# An antibody Fv against the helical face of HpcH/HpaI aldolase

## The starting interface

The starting design was an antibody Fv of 227 residues that sat across two helical stretches of HpcH/HpaI aldolase, almost entirely through its heavy chain. Every structure and outcome here reflects a computational prediction, not an experiment.

Target sequence, possibly a single domain: MIGCDGKWAIHPSQIEIGNEVFAPDPEVAERAKRIVDAYAEAMDEGKGAVSVDGQMVDEATNKMAQDIVETAEAAGIL

Starting design: VH: QVKLVESGGGVVQPGRSLRLSCEASGFELQYFAMHWVRQAPGKGLEWVAVIKYTRSRKYYADSVKGRFTISRDNSKNTVFMQMDSLRAEDTAVYYCHRYFVNSRRASDYWGQGTLVTVSS VL: DIQMTQSPSTLSASVGDRVTITCRASQFISNNLAWYQQKPGKAPKLLIYKASSLMSGVPSRFSGSGSETHFTLTISSLQPDDVATYYCQEYSGLVWTFGQGTKVEIK

Here is the predicted structure of the unmutated complex.
Amino acid sequence: MIGCDGKWAIHPSQIEIGNEVFAPDPEVAERAKRIVDAYAEAMDEGKGAVSVDGQMVDEATNKMAQDIVETAEAAGIL
Amino acid sequence: QVKLVESGGGVVQPGRSLRLSCEASGFELQYFAMHWVRQAPGKGLEWVAVIKYTRSRKYYADSVKGRFTISRDNSKNTVFMQMDSLRAEDTAVYYCHRYFVNSRRASDYWGQGTLVTVSS
Amino acid sequence: DIQMTQSPSTLSASVGDRVTITCRASQFISNNLAWYQQKPGKAPKLLIYKASSLMSGVPSRFSGSGSETHFTLTISSLQPDDVATYYCQEYSGLVWTFGQGTKVEIK
Repeated sequence: MIGCDGKWAIHPSQIEIGNEVFAPDPEVAERAKRIVDAYAEAMDEGKGAVSVDGQMVDEATNKMAQDIVETAEAAGIL
Repeated sequence: QVKLVESGGGVVQPGRSLRLSCEASGFELQYFAMHWVRQAPGKGLEWVAVIKYTRSRKYYADSVKGRFTISRDNSKNTVFMQMDSLRAEDTAVYYCHRYFVNSRRASDYWGQGTLVTVSS
Repeated sequence: DIQMTQSPSTLSASVGDRVTITCRASQFISNNLAWYQQKPGKAPKLLIYKASSLMSGVPSRFSGSGSETHFTLTISSLQPDDVATYYCQEYSGLVWTFGQGTKVEIK
């Protein structure tokens, strides 16, 4: 058994294996892409509210999604 | 209504620099990737560069890597391209371009372009 | 970078003719393919995205087909207003590539 809680089961080398360990998995990247695209479309239509997968999305969430998209693109996932 | 207006073109000698600007109106740059596309006189379209969103990651055609730098200033709603070490082959009309596509639609906006002539 | 090869380079046809322009990608691009029309002295105009989706306002005589690496633009009945240069463009990755263009003329 590695430790008392789950954080000790993660070796530092696994966390530091380049950007691949921290790159989002494909499902997260695809959802982030849907958010970014929906937000851009809504801005073109002059709408103030954006919904993705049945949930409202605010600008802070969009900016995090943009960051995820750019990271995933640079990693070759998107 | 979306508008893109390029400026900064002119005639320069090889080895010199120019800075192009693209002023956007009718939308906020922060939500869109922005591109430069060029066209040499009598020739086809050539994609040149893109700048992305939050992290402003940048990607270039091989023909301009190391010489051209795309940038943006969201507070001025303006995209720039710094063109260094210009060559005769860089002579072209330079278009600012906003392309957006998702599963349902696309939108496509171009400026009218700015002419860069590189000659002795 | 992906290479995009268009054929033919120049196409001359009569009004009413069916014309076909082909575009081939050097690698798989799925359906991430656009077609542009450009008339002299003007910026390009997007006709088709996702290989086959027609932009609003584009005449229905224009159509696109294909996937993966081989794509076509078809004008079912060429009109004088269709005299232009046509470009395919892939947008599958972060670096994009245009084909070299096809000039369409009326003979």

Binder residues carry the prefix H: or L:, target residues carry none, and numbering is sequential along each chain. CDR-H3 lay against the acidic stretch from Asp37 to Glu45, CDR-H2 followed the other helix around Glu70, and CDR-H1 spanned the two. Each variant was made from, and compared with, the best design so far, called the parent sequence.

## CDR-H2 and CDR-H3 on the two helices

The first variant, H:S56G/H:R105H, replaced a serine whose backbone hydrogen-bonded to Glu70 and an arginine that formed salt bridges with Glu41, Asp44 and Glu45. It was expected to be a stronger binder and became the parent sequence. H:Gly56 kept the backbone bond, while H:His105 packed against Glu41 and Asp44 and hydrogen-bonded to the latter. Elsewhere, H:Ser107 gained a bond to Asp44 and H:Phe32 reached Met43. A compact ring may suit this patch better than a long cation, although neither edit was tested alone.

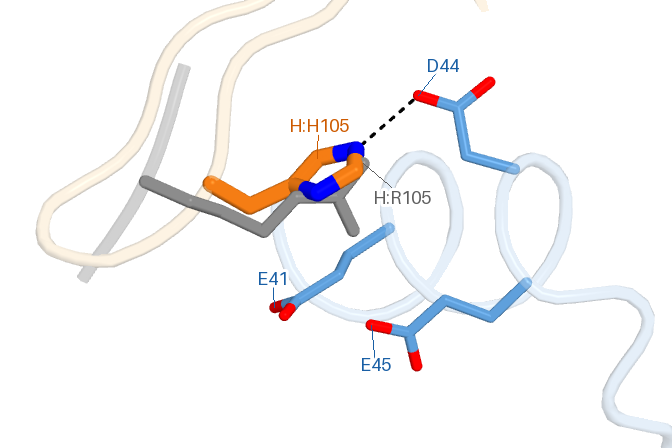
H:R105H beside Glu41, Asp44 and Glu45, with the old side chain in gray, the new in orange and target residues in blue. Dashes in these pictures mark polar contacts in a single prediction; the text goes by what most predictions agree on, which may be fewer bonds.

In H:Y53K/H:R55F/H:F100R/L:L94K, the tyrosine had rested on Val36, Gln66 and Glu70, the arginine had paired with Asp67, the phenylalanine had covered Asp37, Ala40 and Glu41, and the leucine had touched Glu73. A much weaker binder was expected. No reliable placement emerged, suggesting that added positive charge could not make up for lost packing, even on an acidic surface.

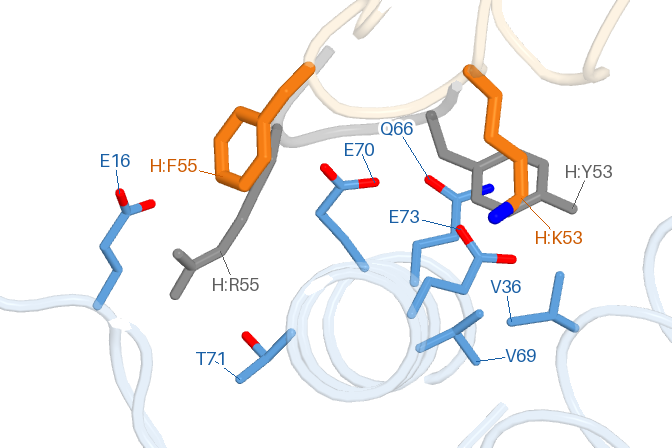
H:Y53K and H:R55F, with target residues including Val36, Gln66 and Glu70.

H:Y53N/H:N102Y exchanged the same tyrosine along with an asparagine that packed on Asp37 and hydrogen-bonded to Glu41. This variant was expected to bind far more weakly, and its position on the target was uncertain. Asparagine may have been too small to cover Val36, or the new tyrosine too bulky beside Asp37.

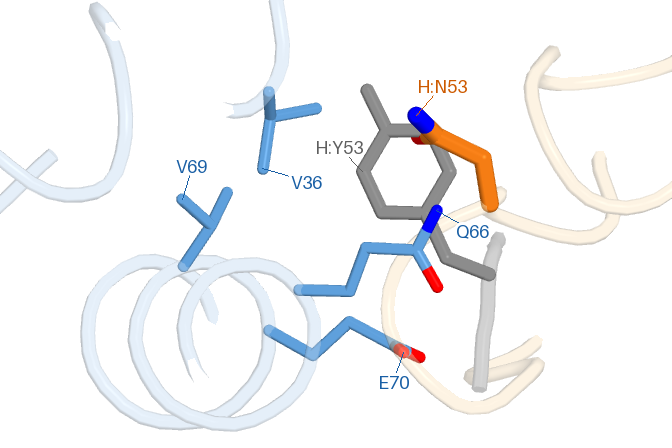
H:Y53N laid onto the parent's pose, near Val36, Gln66, Val69 and Glu70.

H:F32W/H:Y53F/H:R57N/L:L94D altered the ring lying on Ala40, Met43 and Asp44, the arginine against Glu70 and Ala74, and again H:Tyr53 and L:Leu94. The expectation was a much weaker binder, with no settled docking. The edit at H:53 removed only a hydroxyl, but crowding by tryptophan or repulsion between aspartate and Glu73 could equally have been responsible.

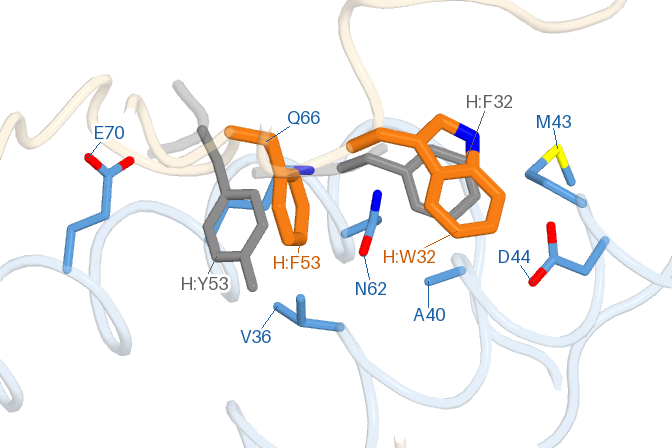
H:Y53F and H:F32W superimposed on the parent's pose, among residues including Val36, Ala40, Met43 and Gln66.

## The contacts around Asp44

H:R55Y/H:Y59W/H:R98S/H:R104F removed the arginines paired with Asp67, Asp44 and Glu41, respectively, and enlarged a tyrosine that grazed Ala74. Predicted binding was far weaker, and the complex was left ill defined. Giving up so much charge complementarity while adding bulky rings was a plausible cause.

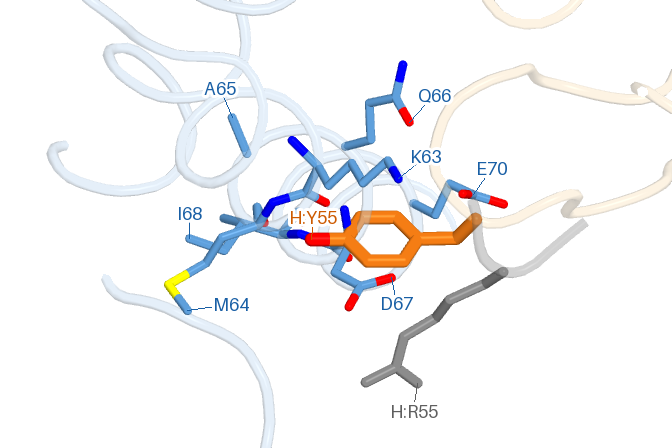
H:R55Y placed on the parent's pose, near residues including Gln66, Asp67 and Glu70.

Both residues replaced in H:R98E/H:H105R had engaged Asp44, the arginine through a salt bridge and the histidine through packing and a hydrogen bond. The variant was expected to be a much weaker binder and could not be placed with confidence. Since the starting design had accommodated H:Arg105, the likelier cause was the glutamate facing Asp44.

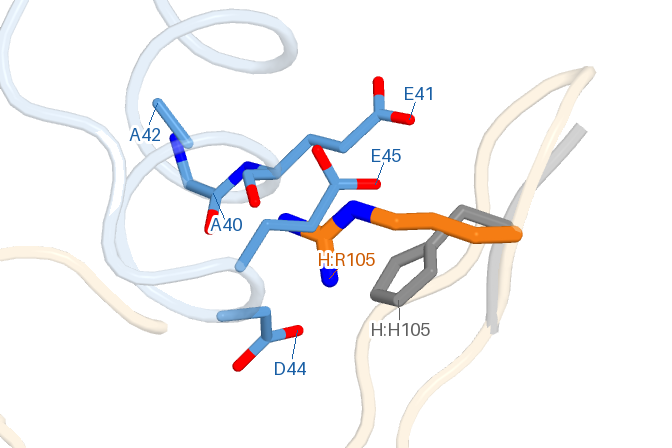
H:H105R laid onto the parent's pose, beside Glu41, Asp44 and Glu45.

H:Y31F/H:R57T/H:S107E/L:L94Q changed a tyrosine that packed on Tyr39 and Met43 and bonded to Glu59, the serine bonded to Asp44, and the residues touching Glu70, Ala74 and Glu73. A far weaker binder was expected here too. Without a dependable structure the cause stayed open, though phenylalanine lacks the hydroxyl for Glu59 and glutamate would probably repel Asp44.

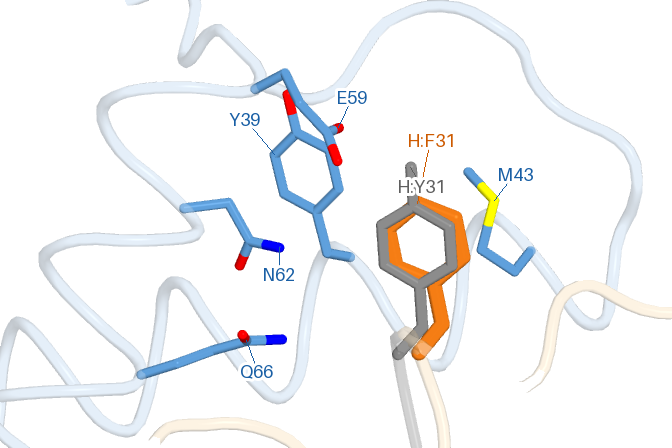
H:Y31F overlaid on the parent's pose, with Tyr39, Met43, Glu59, Asn62 and Gln66.

H:S107D/L:L94I revisited the serine at Asp44 and the leucine on Glu73. The pair was expected to bind much more weakly, and no convincing arrangement was found. Isoleucine is a mild substitute for leucine, so suspicion fell mainly on setting another carboxylate beside Asp44.

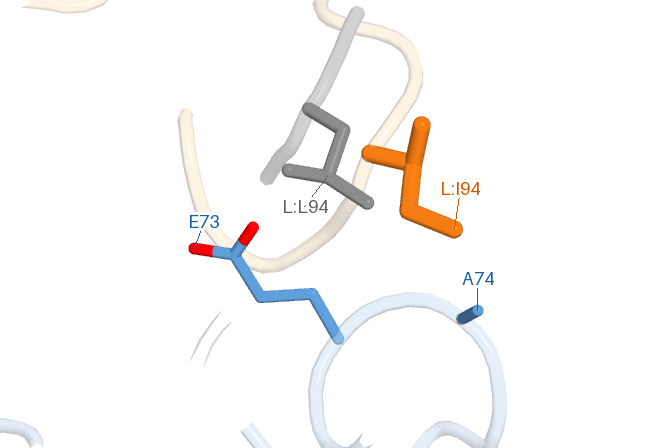
L:L94I next to Glu73 and Ala74.

## CDR-H2 along the Glu70 helix

Before H:T54H/H:R55M, the threonine had hydrogen-bonded to Gln66, the arginine had formed its salt bridge with Asp67, and both backbones had bonded to Glu70. The variant was expected to be a stronger binder, and both edits were carried forward. H:His54 packed along Lys63, Gln66 and Asp67, hydrogen-bonded to Asp67 and made backbone bonds to Gln66 and Glu70. H:Met55 lay on Asp67 and Glu70, with backbone bonds to both. Broader coverage of the helix apparently outweighed the lost salt bridge.

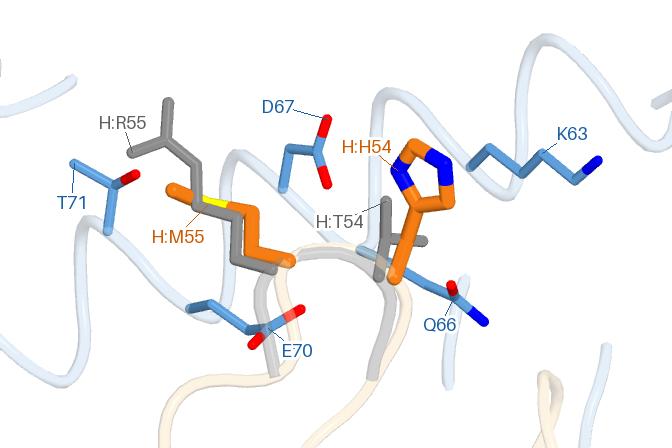
H:T54H and H:R55M against Lys63, Gln66, Asp67, Glu70 and Thr71.

H:Y53S/H:F100Q put polar side chains in place of the rings resting on Val36 and Ala40. The result was expected to be a much weaker binder, and its docking was unresolved. These small nonpolar spots probably needed broad cover that serine and glutamine could not supply.

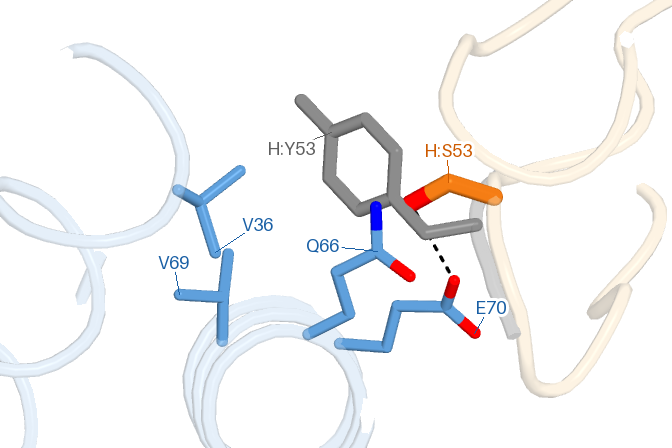
H:Y53S near Val36, Gln66, Val69 and Glu70.

In H:R57P/H:Y59F, the arginine had packed on Glu70 and Ala74 and hydrogen-bonded to Glu70, while the tyrosine had only brushed them. Binding was expected to be far weaker. H:Pro57 retained just the packing on Glu70, H:Phe59 made no lasting contact, and H:His54 lost its backbone bond to Gln66 and its packing on Asp67. Proline has no amide hydrogen to donate, which likely loosened the loop's hold on Glu70.

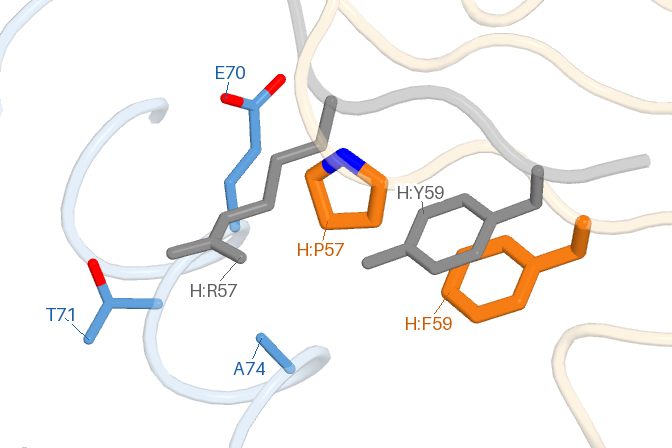
H:R57P and H:Y59F beside Glu70, Thr71 and Ala74.

## Across the heavy-chain loops

H:L29I/H:G56S/H:R98K/H:N102T involved a leucine with no stable target contact, the glycine bonded to Glu70, the arginine paired with Asp44, and the asparagine at Asp37 and Glu41. Expected to be a stronger binder, this variant became the parent sequence. H:Ile29 stayed off the target, H:Ser56 kept the backbone bond and H:Lys98 kept the salt bridge. H:Thr102 preserved the asparagine's contacts and added packing on Glu41, while H:His105 gained packing and a hydrogen bond at Glu45. H:Glu28 no longer sat close to the like-charged Glu59, although H:Gln30 lost a bond to Glu59 and H:Phe32 left Met43. A closer CDR-H3 fit and less repulsion may both have helped, but no single edit could be credited.

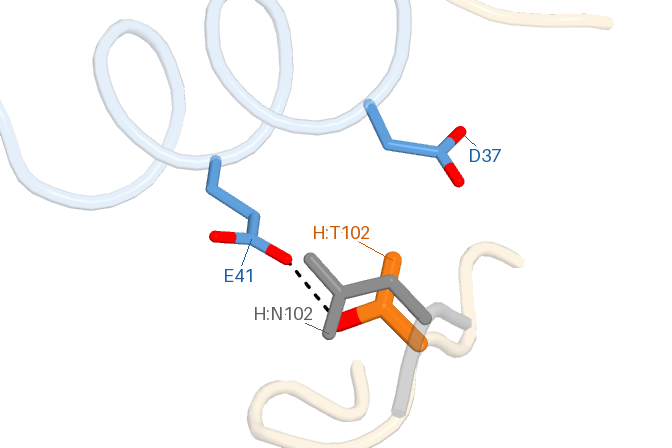
H:N102T with Asp37 and Glu41.

H:Q30D/H:S56E/H:F100H/L:L94Y replaced residues whose backbones bonded to Gln66 and Glu70, together with the ring over Ala40 and the leucine on Glu73. A much weaker binder was expected, and no trustworthy complex formed in the prediction. The new acids probably suited the acidic surface poorly, and histidine offered less hydrophobic cover than phenylalanine.

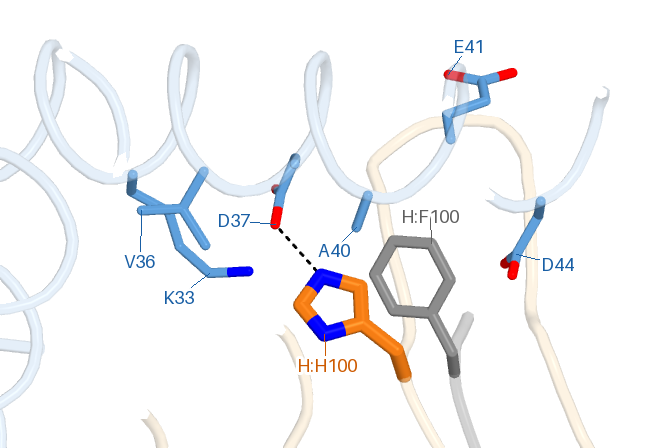
H:F100H among residues including Asp37, Ala40 and Glu41.

H:R57W/H:F100I altered the arginine on Glu70 and Ala74 and the ring across Asp37, Ala40 and Glu41. The variant was expected to bind far more weakly. H:Trp57 reproduced the arginine's contacts, but H:Ile100 reached only Ala40. CDR-H1 also rearranged: H:Tyr31 left Tyr39 and took over the backbone bond to Gln66 from H:Gln30, and H:Phe32 traded Asp44 for Met43. The smaller footprint at H:100 was a likely cause, though the lost charge at H:57 may also have mattered.

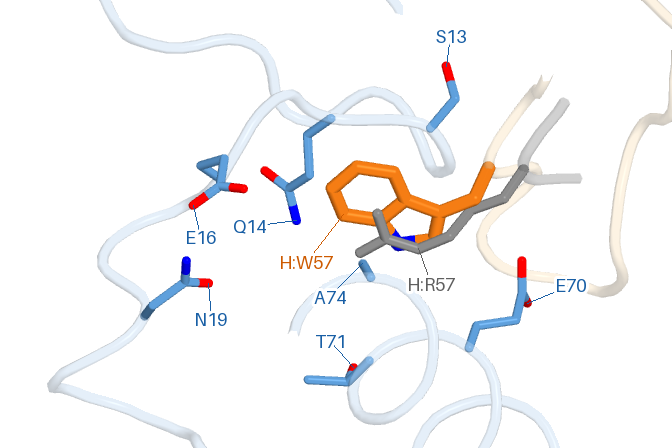
H:R57W with target residues including Asn19, Glu70, Thr71 and Ala74.

H:H54T/H:M55R/H:H105R/L:N32H restored the starting residues at the positions covering Lys63 to Glu70 and Glu41 to Glu45, and changed a light-chain asparagine that lay off the target. The expectation was a much weaker binder. H:Arg105 formed salt bridges with Asp44 and Glu45, but H:Thr54, H:Arg55 and L:His32 made no persistent contact. The backbone bonds from H:Gln30 and H:Ser56 disappeared, as did H:Arg57's packing on Ala74. The loosening of CDR-H2 probably dominated, yet the contacts did not explain why residues that had engaged the target at the start now failed to.

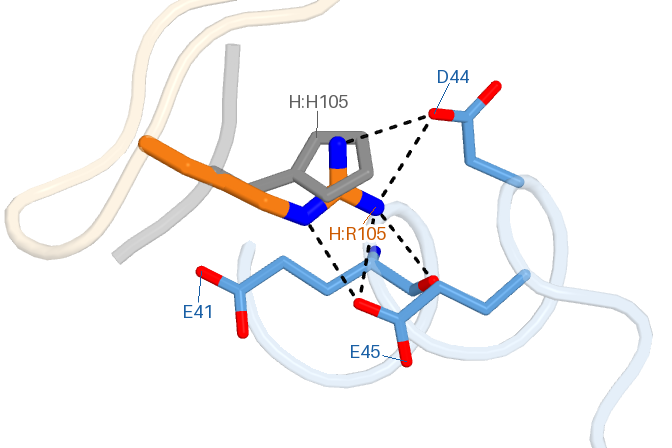
H:H105R against Glu41, Asp44 and Glu45.

H:R57P/H:S107R changed the arginine holding Glu70 and Ala74 and the serine bonded to Asp44. It was expected to be a far weaker binder. Proline again only packed on Glu70, and H:Arg107 merely skimmed Asp44 and Glu45. H:His105 gained a hydrogen bond to Glu41, but H:Gln30, H:Ser56 and H:Thr102 each lost theirs. The outcome fitted a need for a backbone donor at H:57, although proline was never tested alone.

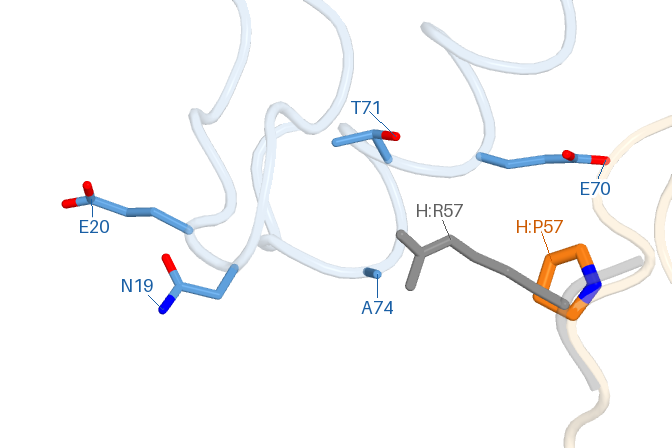
H:R57P near residues including Glu70, Thr71 and Ala74.

## The complete interface

The best design carried H:L29I/H:T54H/H:R55M/H:R98K/H:N102T/H:R105H, with H:56 back at serine. Its interface was modelled with confidence, and it was expected to be a much stronger binder than the starting design.

Final design: VH: QVKLVESGGGVVQPGRSLRLSCEASGFEIQYFAMHWVRQAPGKGLEWVAVIKYHMSRKYYADSVKGRFTISRDNSKNTVFMQMDSLRAEDTAVYYCHKYFVTSRHASDYWGQGTLVTVSS VL: DIQMTQSPSTLSASVGDRVTITCRASQFISNNLAWYQQKPGKAPKLLIYKASSLMSGVPSRFSGSGSETHFTLTISSLQPDDVATYYCQEYSGLVWTFGQGTKVEIK

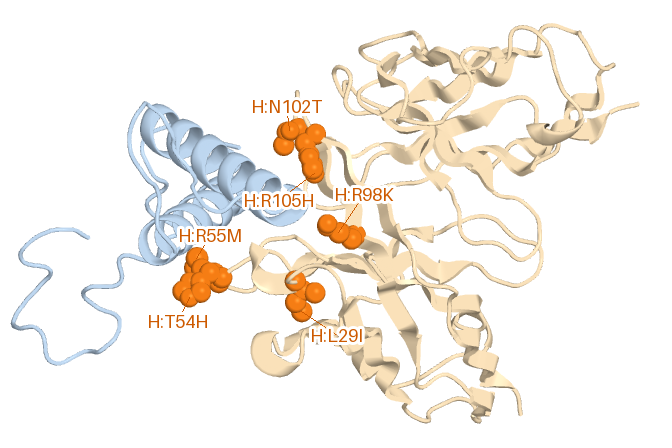
The final complex, with the target in pale blue, the binder in pale orange and side chains that differ from the start as orange spheres.

The predictions favored a heavy chain that combined aromatic cover with well-placed hydrogen bonds. H:Tyr31 covered Tyr39 and Met43 and bonded to Glu59, H:Tyr53 covered Val36, and H:Phe32 and H:Phe100 covered Ala40. Every variant that altered one of these rings fared much worse, though always with other edits present.

Along the Glu70 helix, the favored arrangement was histidine at H:54, methionine at H:55 and a CDR-H2 backbone free to bond to Glu70, with glycine or serine at H:56. H:Arg57 reached Ala74, while H:Lys52 and L:Leu94 met Glu73. On the other helix, the predictions favored lysine or arginine at H:98 and serine at H:107 for Asp44, threonine at H:102 for Glu41, and histidine at H:105 across Glu41, Asp44 and Glu45.

They disfavored new carboxylates near the target's acids, proline at H:57 and smaller or more polar replacements for the rings. Extra positive charge was no general remedy on this acidic face, where close packing and intact hydrogen bonds appeared to matter more.